Designing an antibody Fv against a RES domain-containing protein

This site on a RES domain-containing protein from Pseudomonadota poses a mixed chemical problem. Its loops present proline, tryptophan and histidine rings among both acidic and basic side chains, so a binder has to cover the rings without burying a charge that lacks a partner.

Target: MEVRNTQQRLEVAAIHRWSVAQVRLGLLEESPNWDADSPWHNSRFRDPASGQAWVVYVADHAWSGEVRLLDGRAPG

Starting Fv: VH: QVQLVQSGAEVKKPGSSVKVSCKASGGSFSNSYVSWVRQAPGQGLEWMGGINPSDGYTNYAQKFQGRVTITADESSAYMELSSLRSEDTAVYYCATGTGRYSGGASIYWGQGTLVTVSS VL: DIQMTQSPSTLSASVGDRVTITCRASQNIKNRLAWYQQKPGKAPNLLIYKASTLQTGVPSRFSGSGSGTEFTLTISSLQPDDLATYYCQQAYDLYTFGQGTKVEVK

Folding the sequences together gives this model.
């Protein structure tokens, strides 16, 4: 699956489900509650083979959520 | 700064419907959740439902399920309440905020629309 | 459905008093809690979001604390402009308001 920047509810959900599945297979690393000050459930995912990383903010009623590609820097 | 401007006061008979509008002035509802909240005379605030106008994601409070319909476009939201009763007499507010940063809190409120239901 | 229980329902205080209002959620809502002030004939006005973050333009005598199921709004020194009804609201699973706390002059 191609991971990209998005705030579209269905796309955020699809990227999140795929990312969690890859963690369960041992193919990605997950850092839960990566943005600890956020009111949104969130996780950072990292591909150890490429070093690519992204954060997922999980959608709810109030916000569609977000997937944001990271350059390996800490939040903020 | 977003201003929310609502349609004017209405007087309705029992059994009819009312549609209240809420227009965003000086901006749009982009990726914000618009809530409808009512307040009967002398009573507290009661959330009725809401919509995210950007994707049409819509929710209703269980109490109003089946009587309320909420719709929106980029700059306006609408709440229609059907089968009106006298206990639906209230001020109806629309409210929205900067969702992702506020944790869902409502920063901007419309001025309110008084709906009076009487025989 | 998340229930919000606010106490007290009415509070009498003098100008200069420290005022505390509490709000209890029926389940863990993290910090997804807002406080609003409402004066007669006006729309509610946001005071605090994310349990403890002060909205821009709100006087610093207002503060919020708590997480999970118990939350407080504190006014460190009550002013005449603070005489109003205060509502908590959870935003964790849809929205629920507390029943309100009317602050009156003693």
């Amino acid at each position: 699956m191609e991971v990209r920047n998005t705030q579209q509810r269905l796309e955020v959900a699809a990227i999140h489900r795929w990312s969690v599945a890859q963690v369960r297979l041992g193919l990605l690393e997950e850092s839960p509650n990566w943005d600890a000050d956020s009111p949104w459930h969130n996780s950072r995912f990292r591909d150890p083979a490429s070093g690519q990383a992204w954060v997922v903010y999980v959608a709810d009623h109030a916000w569609s959520g977000e997937v944001r590609l990271l350059d390996g820097r800490a939040p903020g | 700064q977003v201003q929310l401007v609502q349609s004017g006061a209405e007087v309705k008979k029992p059994g009819s419907s009312v549609k209240v509008s809420c227009k965003a002035s000086g901006g749009s509802f982009s990726n914000s959740y618009v809530s409808w909240v009512r307040q009967a005379p002398g009573q507290g605030l009661e959330w009725m439902g809401g919509i995210n106008p950007s994707d049409g994601y819509t929710n209703y409070a269980q109490k109003f399920q089946g009587r309320v319909t909420i719709t929106a476009d980029e700059s306006s939201a609408y709440m229609e309440l059907s089968s009106l009763r006298s206990e639906d007499t209230a001020v109806y507010y629309c409210a929205t905020g900067t969702g992702r940063y506020s944790g869902g809190a409502s920063i901007y409120w419309g001025q309110g629309t008084l709906v009076t239901v009487s025989s | 459905d998340i229930q919000m229980t606010q106490s007290p329902s009415t509070l009498s205080a003098s100008v200069g008093d420290r005022v505390t209002i509490t709000c209890r959620a029926s389940q863990n809502i993290k910090n997804r809690l807002a406080w609003y002030q409402q004066k007669p004939g006006k729309a509610p006005n946001l005071l605090i979001y994310k349990a403890s973050t002060l909205q821009t333009g709100v006087p610093s005598r207002f503060s919020g604390s708590g997480s999970g199921t118990e939350f407080t709004l504190t006014i460190s020194s009550l002013q005449p402009d603070d005489l109003a009804t205060y509502y908590c609201q959870q935003a964790y699973d849809l929205y629920t308001f507390g029943q309100g706390t009317k602050v009156e002059v003693k």

Numbering runs sequentially along each chain. All structures and binding changes here are computed, not measured.

At the start, heavy-chain Y33 and Y57 and light-chain L94 and Y95 surround target H61. Salt bridges join heavy-chain D55 to target R9, heavy-chain R100 to target E66, and light-chain R32 to target D60. Each candidate is built on the best design so far, called the template.

1. In the heavy-chain R100→K/Y101→E/I107→P variant, predicted recognition of the target improves over the starting template. Lysine keeps the contacts with target E66 and W63 and, in this pose, avoids arginine's closeness to target R68, though a hydrogen bond to target W40 goes. Less repulsion may help, but the other two mutations, which make no stable contact, could also contribute. This becomes the template.

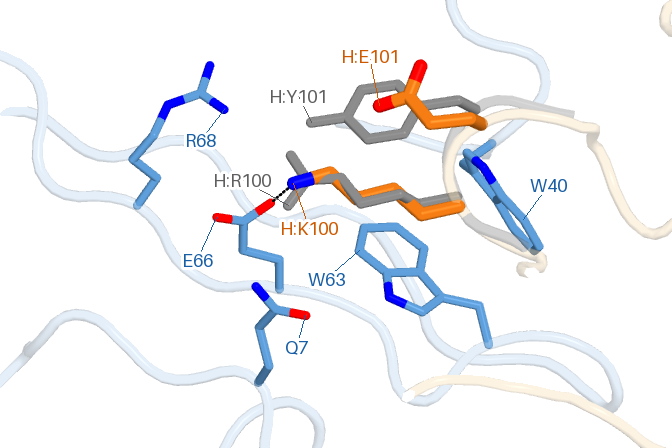
Heavy-chain R100→K/Y101→E with target W40, W63, E66 and R68; old side chains are gray, new ones orange and target residues blue. The close-ups each come from a single predicted structure, whose polar contacts are dashed; the text goes by what most predictions agree on, which may be fewer bonds.

2. Once heavy-chain D55→R/Y57→K/G103→I is made, the binder is expected to grip far more loosely than the template. No reliable pose emerges. The lost aspartate and tyrosine both met target R9, so putting two positive charges there plausibly turns attraction into repulsion.

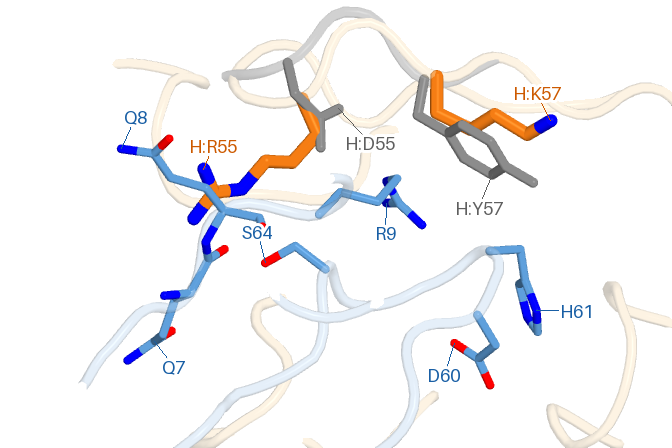
Heavy-chain D55→R/Y57→K laid onto the template's pose, with target R9 and H61.

3. The binder bearing light-chain K50→R/A91→V/L94→N underperforms the template in the prediction. Position 50 leaves target P39, while 91 and 94 give up their backbone hydrogen bonds to target H61. Losing leucine's nonpolar cover for that histidine may add to the cost.

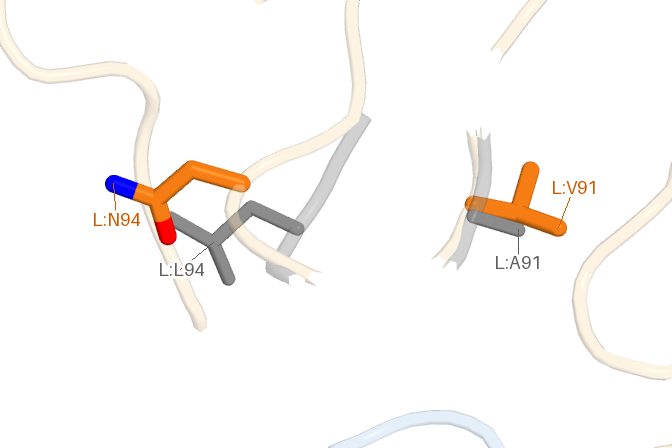
Light-chain L94→N/A91→V, with the old binder laid onto the new pose and no target residue near enough to draw.

4. According to the structural model, heavy-chain Y57→Q with light-chain A91→S leaves binding about the same. Glutamine only grazes target R9, where tyrosine lay against both R9 and H61. Serine keeps the backbone bond to target H61, and light-chain N31 gains a bond to the target D37 backbone. The tyrosine ring seems dispensable, but the template stays.

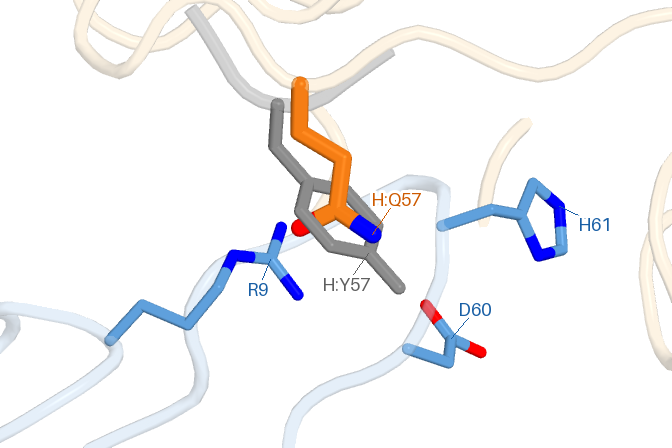
Heavy-chain Y57→Q with target R9, D60 and H61.

5. The variant with heavy-chain D55→L and light-chain R32→Y is predicted to bind far less strongly. Neither new side chain can replace the salt bridges to target R9 and D60. That is a likely cause, although there is no trustworthy pose to inspect.

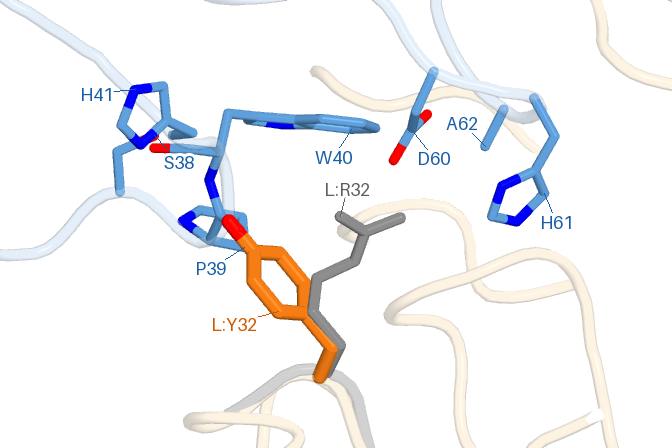
Light-chain R32→Y laid onto the template's pose, with target P39, W40 and D60.

6. Heavy-chain K100→H/A105→S/S106→L weakens modelled binding. Histidine keeps target W63 and adds contacts including target S38 and W40, but loses the salt bridge to target E66. Positions 105 and 106 remain without stable contacts. A mostly neutral ring seems a poor exchange for the charge, even when it touches more residues.

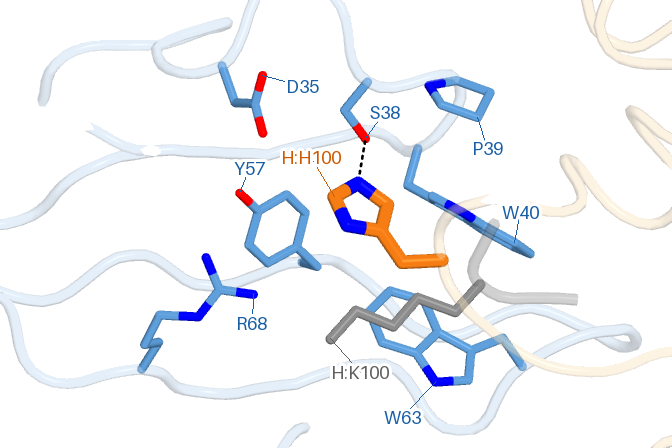
Heavy-chain K100→H with target S38, W40, Y57 and W63.

7. With heavy-chain Y33→S and light-chain A91→P/Y92→N, predicted recognition is poorer than the template's. Serine still meets target H61 and A62, but light-chain positions 91 and 94 both let go of H61. Proline's restricted backbone may distort that loop, and new contacts elsewhere do not compensate.

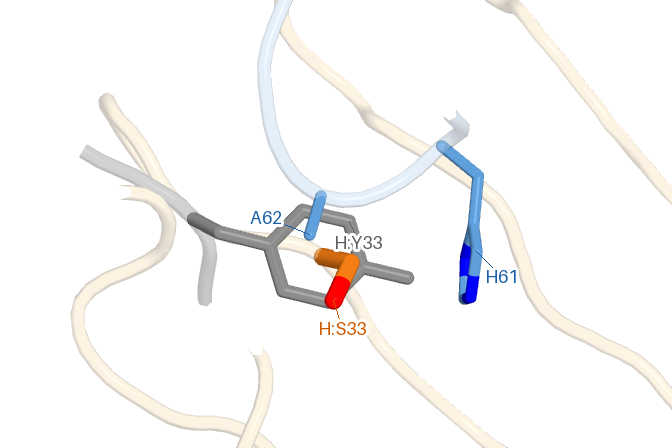
Heavy-chain Y33→S with target H61 and A62.

8. Once heavy-chain Y57→T and light-chain K30→E/N31→H are made, the computed grip is much looser. The model cannot place the binder with confidence. In the template, light-chain N31 rests on target P39 and light-chain K30 skirts the same loop, so a glutamate there may be repelled by target D37.

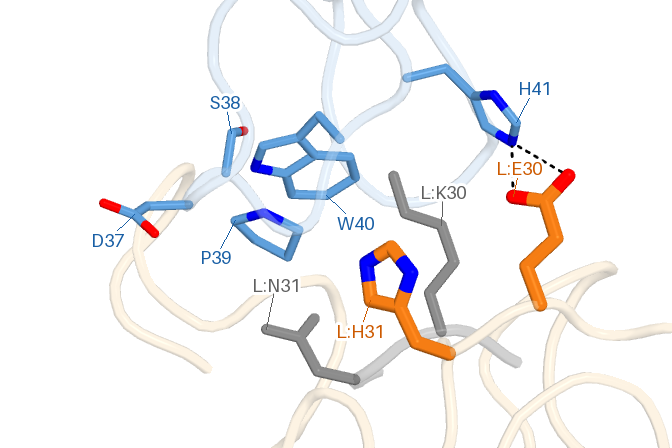
Light-chain K30→E/N31→H with target D37, S38, P39 and W40.

9. The candidate bearing heavy-chain S102→F/S106→Q outperforms the template in the model. Neither position holds a stable target contact before or after. Light-chain R32 gains a hydrogen bond to the target P39 backbone, while light-chain A91 loses its bond to target H61. The contacts do not really explain the gain. Both mutations are carried forward.

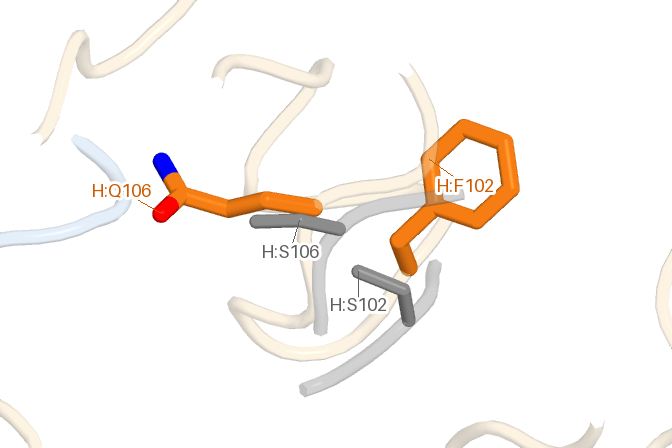
Heavy-chain S102→F/S106→Q, with no target residue near enough to draw.

10. According to the model, heavy-chain D55→W/K100→I sharply decreases binding, leaving no dependable pose. Hydrophobic side chains replace the partners of target R9 and E66, and presumably cannot repay the cost of stripping water from those charges.

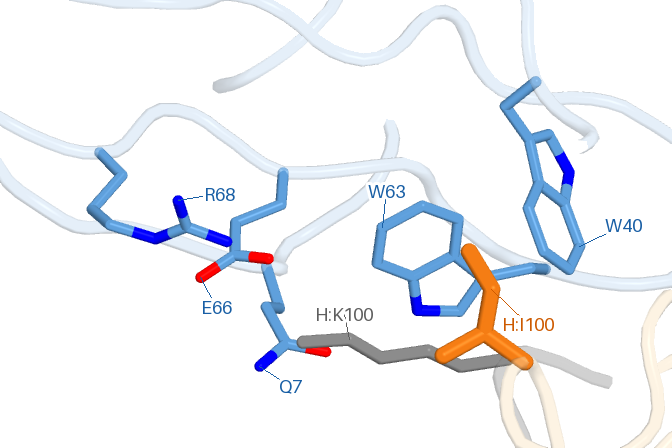
Heavy-chain K100→I laid onto the template's pose, with target W63, E66 and R68.

11. Heavy-chain Y33→W/Y57→R with light-chain Y95→A greatly weakens predicted binding. All three tyrosines lay against target H61. No pose is convincing, but the mutations plausibly crowd one side of that pocket, empty another and put a positive charge beside target R9.

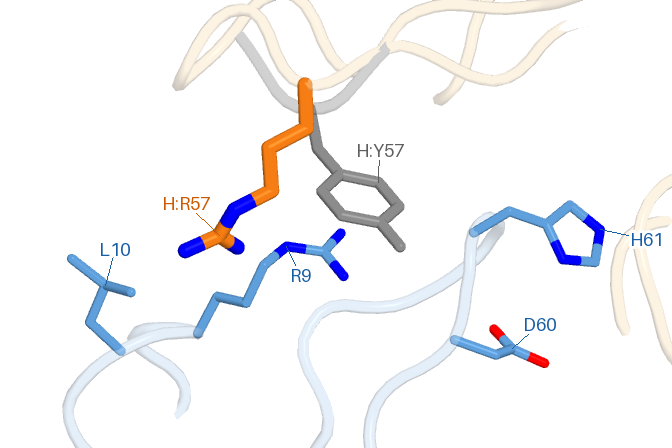
Heavy-chain Y57→R laid onto the template's pose, with target R9, D60 and H61.

12. The heavy-chain Y33→N/G99→Y variant is expected to bind much less strongly. The new tyrosine lies against target W40, A62 and W63, which glycine only brushed, but heavy-chain positions 33 and 57 both come off target H61. Added bulk apparently cannot substitute for enclosing that histidine.

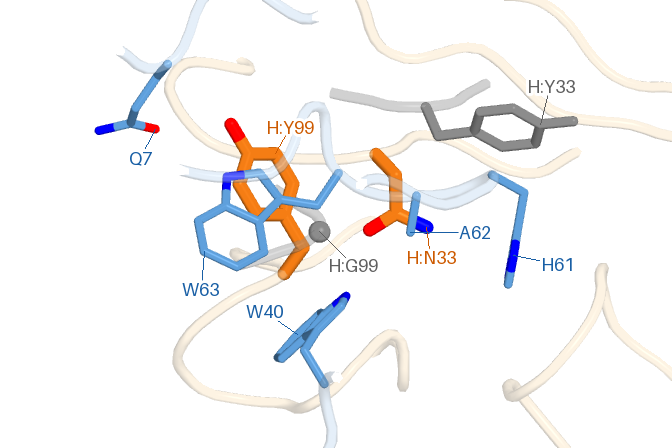
Heavy-chain G99→Y/Y33→N with target W40, H61, A62 and W63.

13. In the variant with heavy-chain G104→L and light-chain Y92→H/L94→I, modelled recognition is far poorer. The new leucine reaches target W40. However, position 92 loses the hydrogen bond and packing that tyrosine makes with target H41 in this template, and isoleucine keeps only a backbone bond to target H61. Light-chain K30 and N31 also leave target P39, suggesting a wider disturbance.

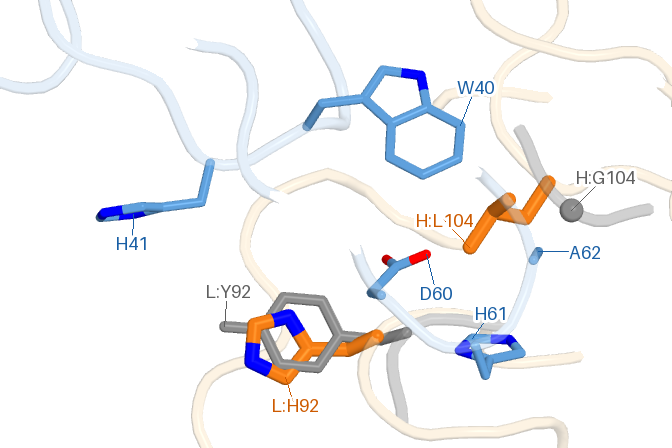
Heavy-chain G104→L and light-chain Y92→H with target W40, H41 and H61.

14. Once heavy-chain Y57→Q and light-chain K50→T/A91→S are made, the binder is predicted to grip more tightly. Compact threonine settles against target P39, which lysine hardly reached, and light-chain N31 bonds to the target D37 backbone. Glutamine gives up target R9 and H61, while position 91 stays peripheral. Candidate 4 had the other two mutations and was neutral, which points to threonine, although its template differed. All three enter the template.

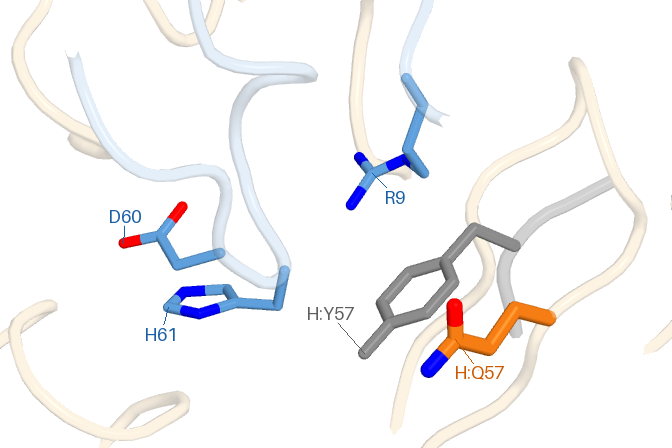
Heavy-chain Y57→Q beside target R9, D60 and H61.

15. The binder bearing light-chain K30→S/N31→F/T50→D falls far below the template in the prediction, with no credible pose. All three original residues touched target P39, and the first two bonded to the backbone at target S38 and D37. Phenylalanine's side chain cannot make such a bond, and aspartate probably suits this acidic loop poorly.

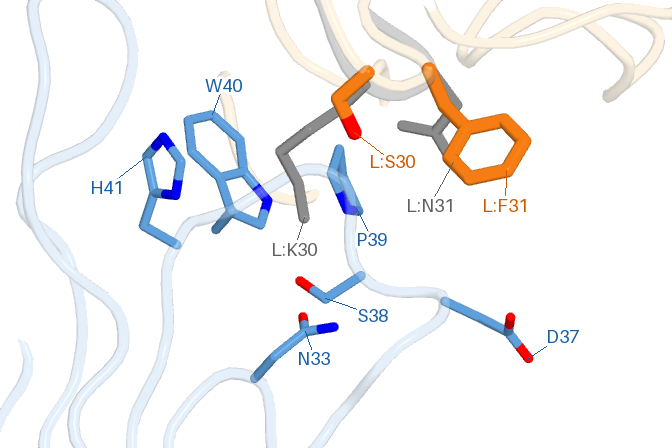
Light-chain K30→S/N31→F laid onto the template's pose, with target D37, S38 and P39.

16. According to the model, heavy-chain G103→Y with light-chain S91→N/L94→R greatly decreases binding. Tyrosine covers target P39 and W40, and both new light-chain residues make backbone bonds to target H61. But leucine's packing on H61 is gone, and light-chain N31 loses target D37 and P39, perhaps displaced by the new ring.

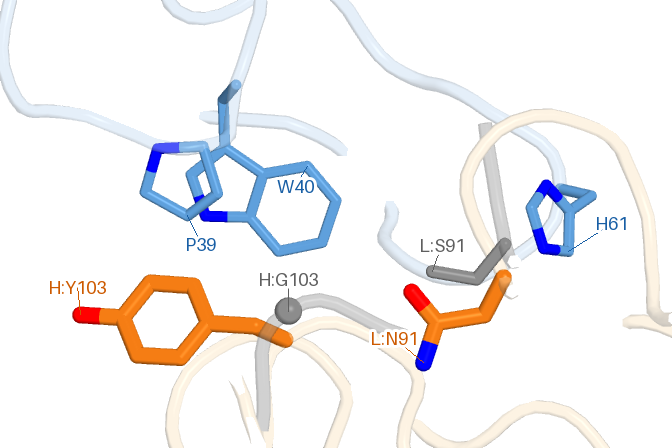
Heavy-chain G103→Y and light-chain S91→N with target P39, W40 and H61.

17. Heavy-chain G103→S with light-chain N31→Y/L94→E severely weakens computed binding. Serine meets target P39, but position 31 loses target D37 and P39, and light-chain R32 loses its bond to the P39 backbone. Glutamate trades leucine's packing on target H61 for a backbone bond, seemingly another poor exchange.

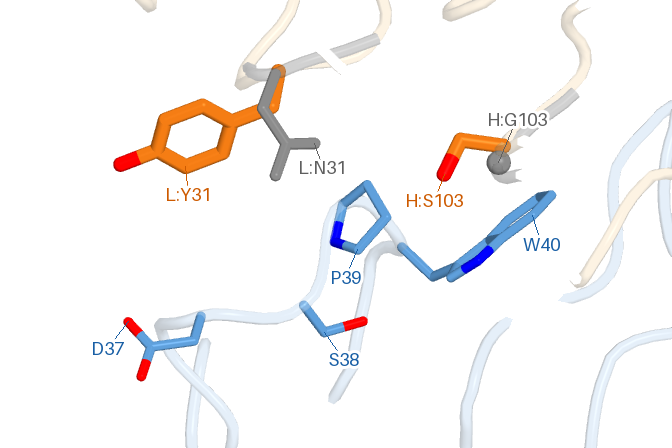
Light-chain N31→Y and heavy-chain G103→S with target D37, S38, P39 and W40.

The best design is candidate 14, predicted to bind far better than the start through a confidently modelled interface. It carries heavy-chain Y57→Q/R100→K/Y101→E/S102→F/S106→Q/I107→P and light-chain K50→T/A91→S.

Final sequence: VH: QVQLVQSGAEVKKPGSSVKVSCKASGGSFSNSYVSWVRQAPGQGLEWMGGINPSDGQTNYAQKFQGRVTITADESSAYMELSSLRSEDTAVYYCATGTGKEFGGAQPYWGQGTLVTVSS VL: DIQMTQSPSTLSASVGDRVTITCRASQNIKNRLAWYQQKPGKAPNLLIYTASTLQTGVPSRFSGSGSGTEFTLTISSLQPDDLATYYCQQSYDLYTFGQGTKVEVK

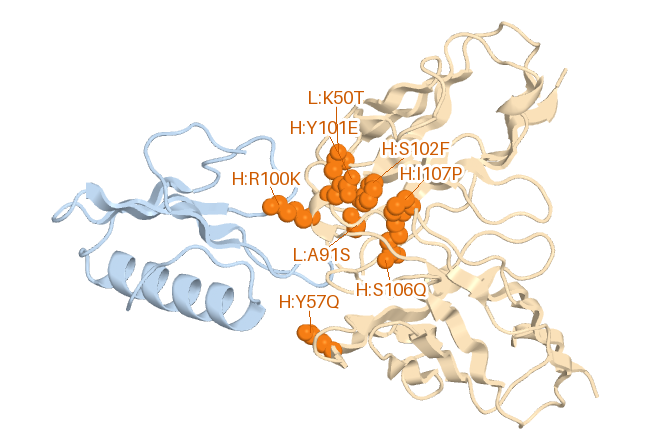
The final complex, with the target pale blue, the binder pale orange and side chains that differ from the start as orange spheres.

The predictions favor matched charges: heavy-chain D55 for target R9, heavy-chain K100 for target E66, and light-chain R32 for target D60. The lysine sits near target R68 in the final model, so some repulsion may remain.

Around target H61, they favor aromatic heavy-chain Y33 and light-chain Y95, with nonpolar light-chain L94. Along the target loop from D37 to H41, they favor hydrogen-bond donors at light-chain K30, N31, R32 and Y92, plus a compact light-chain T50.

They argue against removing the salt bridges, adding acids beside that loop, putting polar or charged residues at light-chain 94, or enlarging heavy-chain G99, G103 and G104. These mutations all came in combinations, so each individual preference is an inference.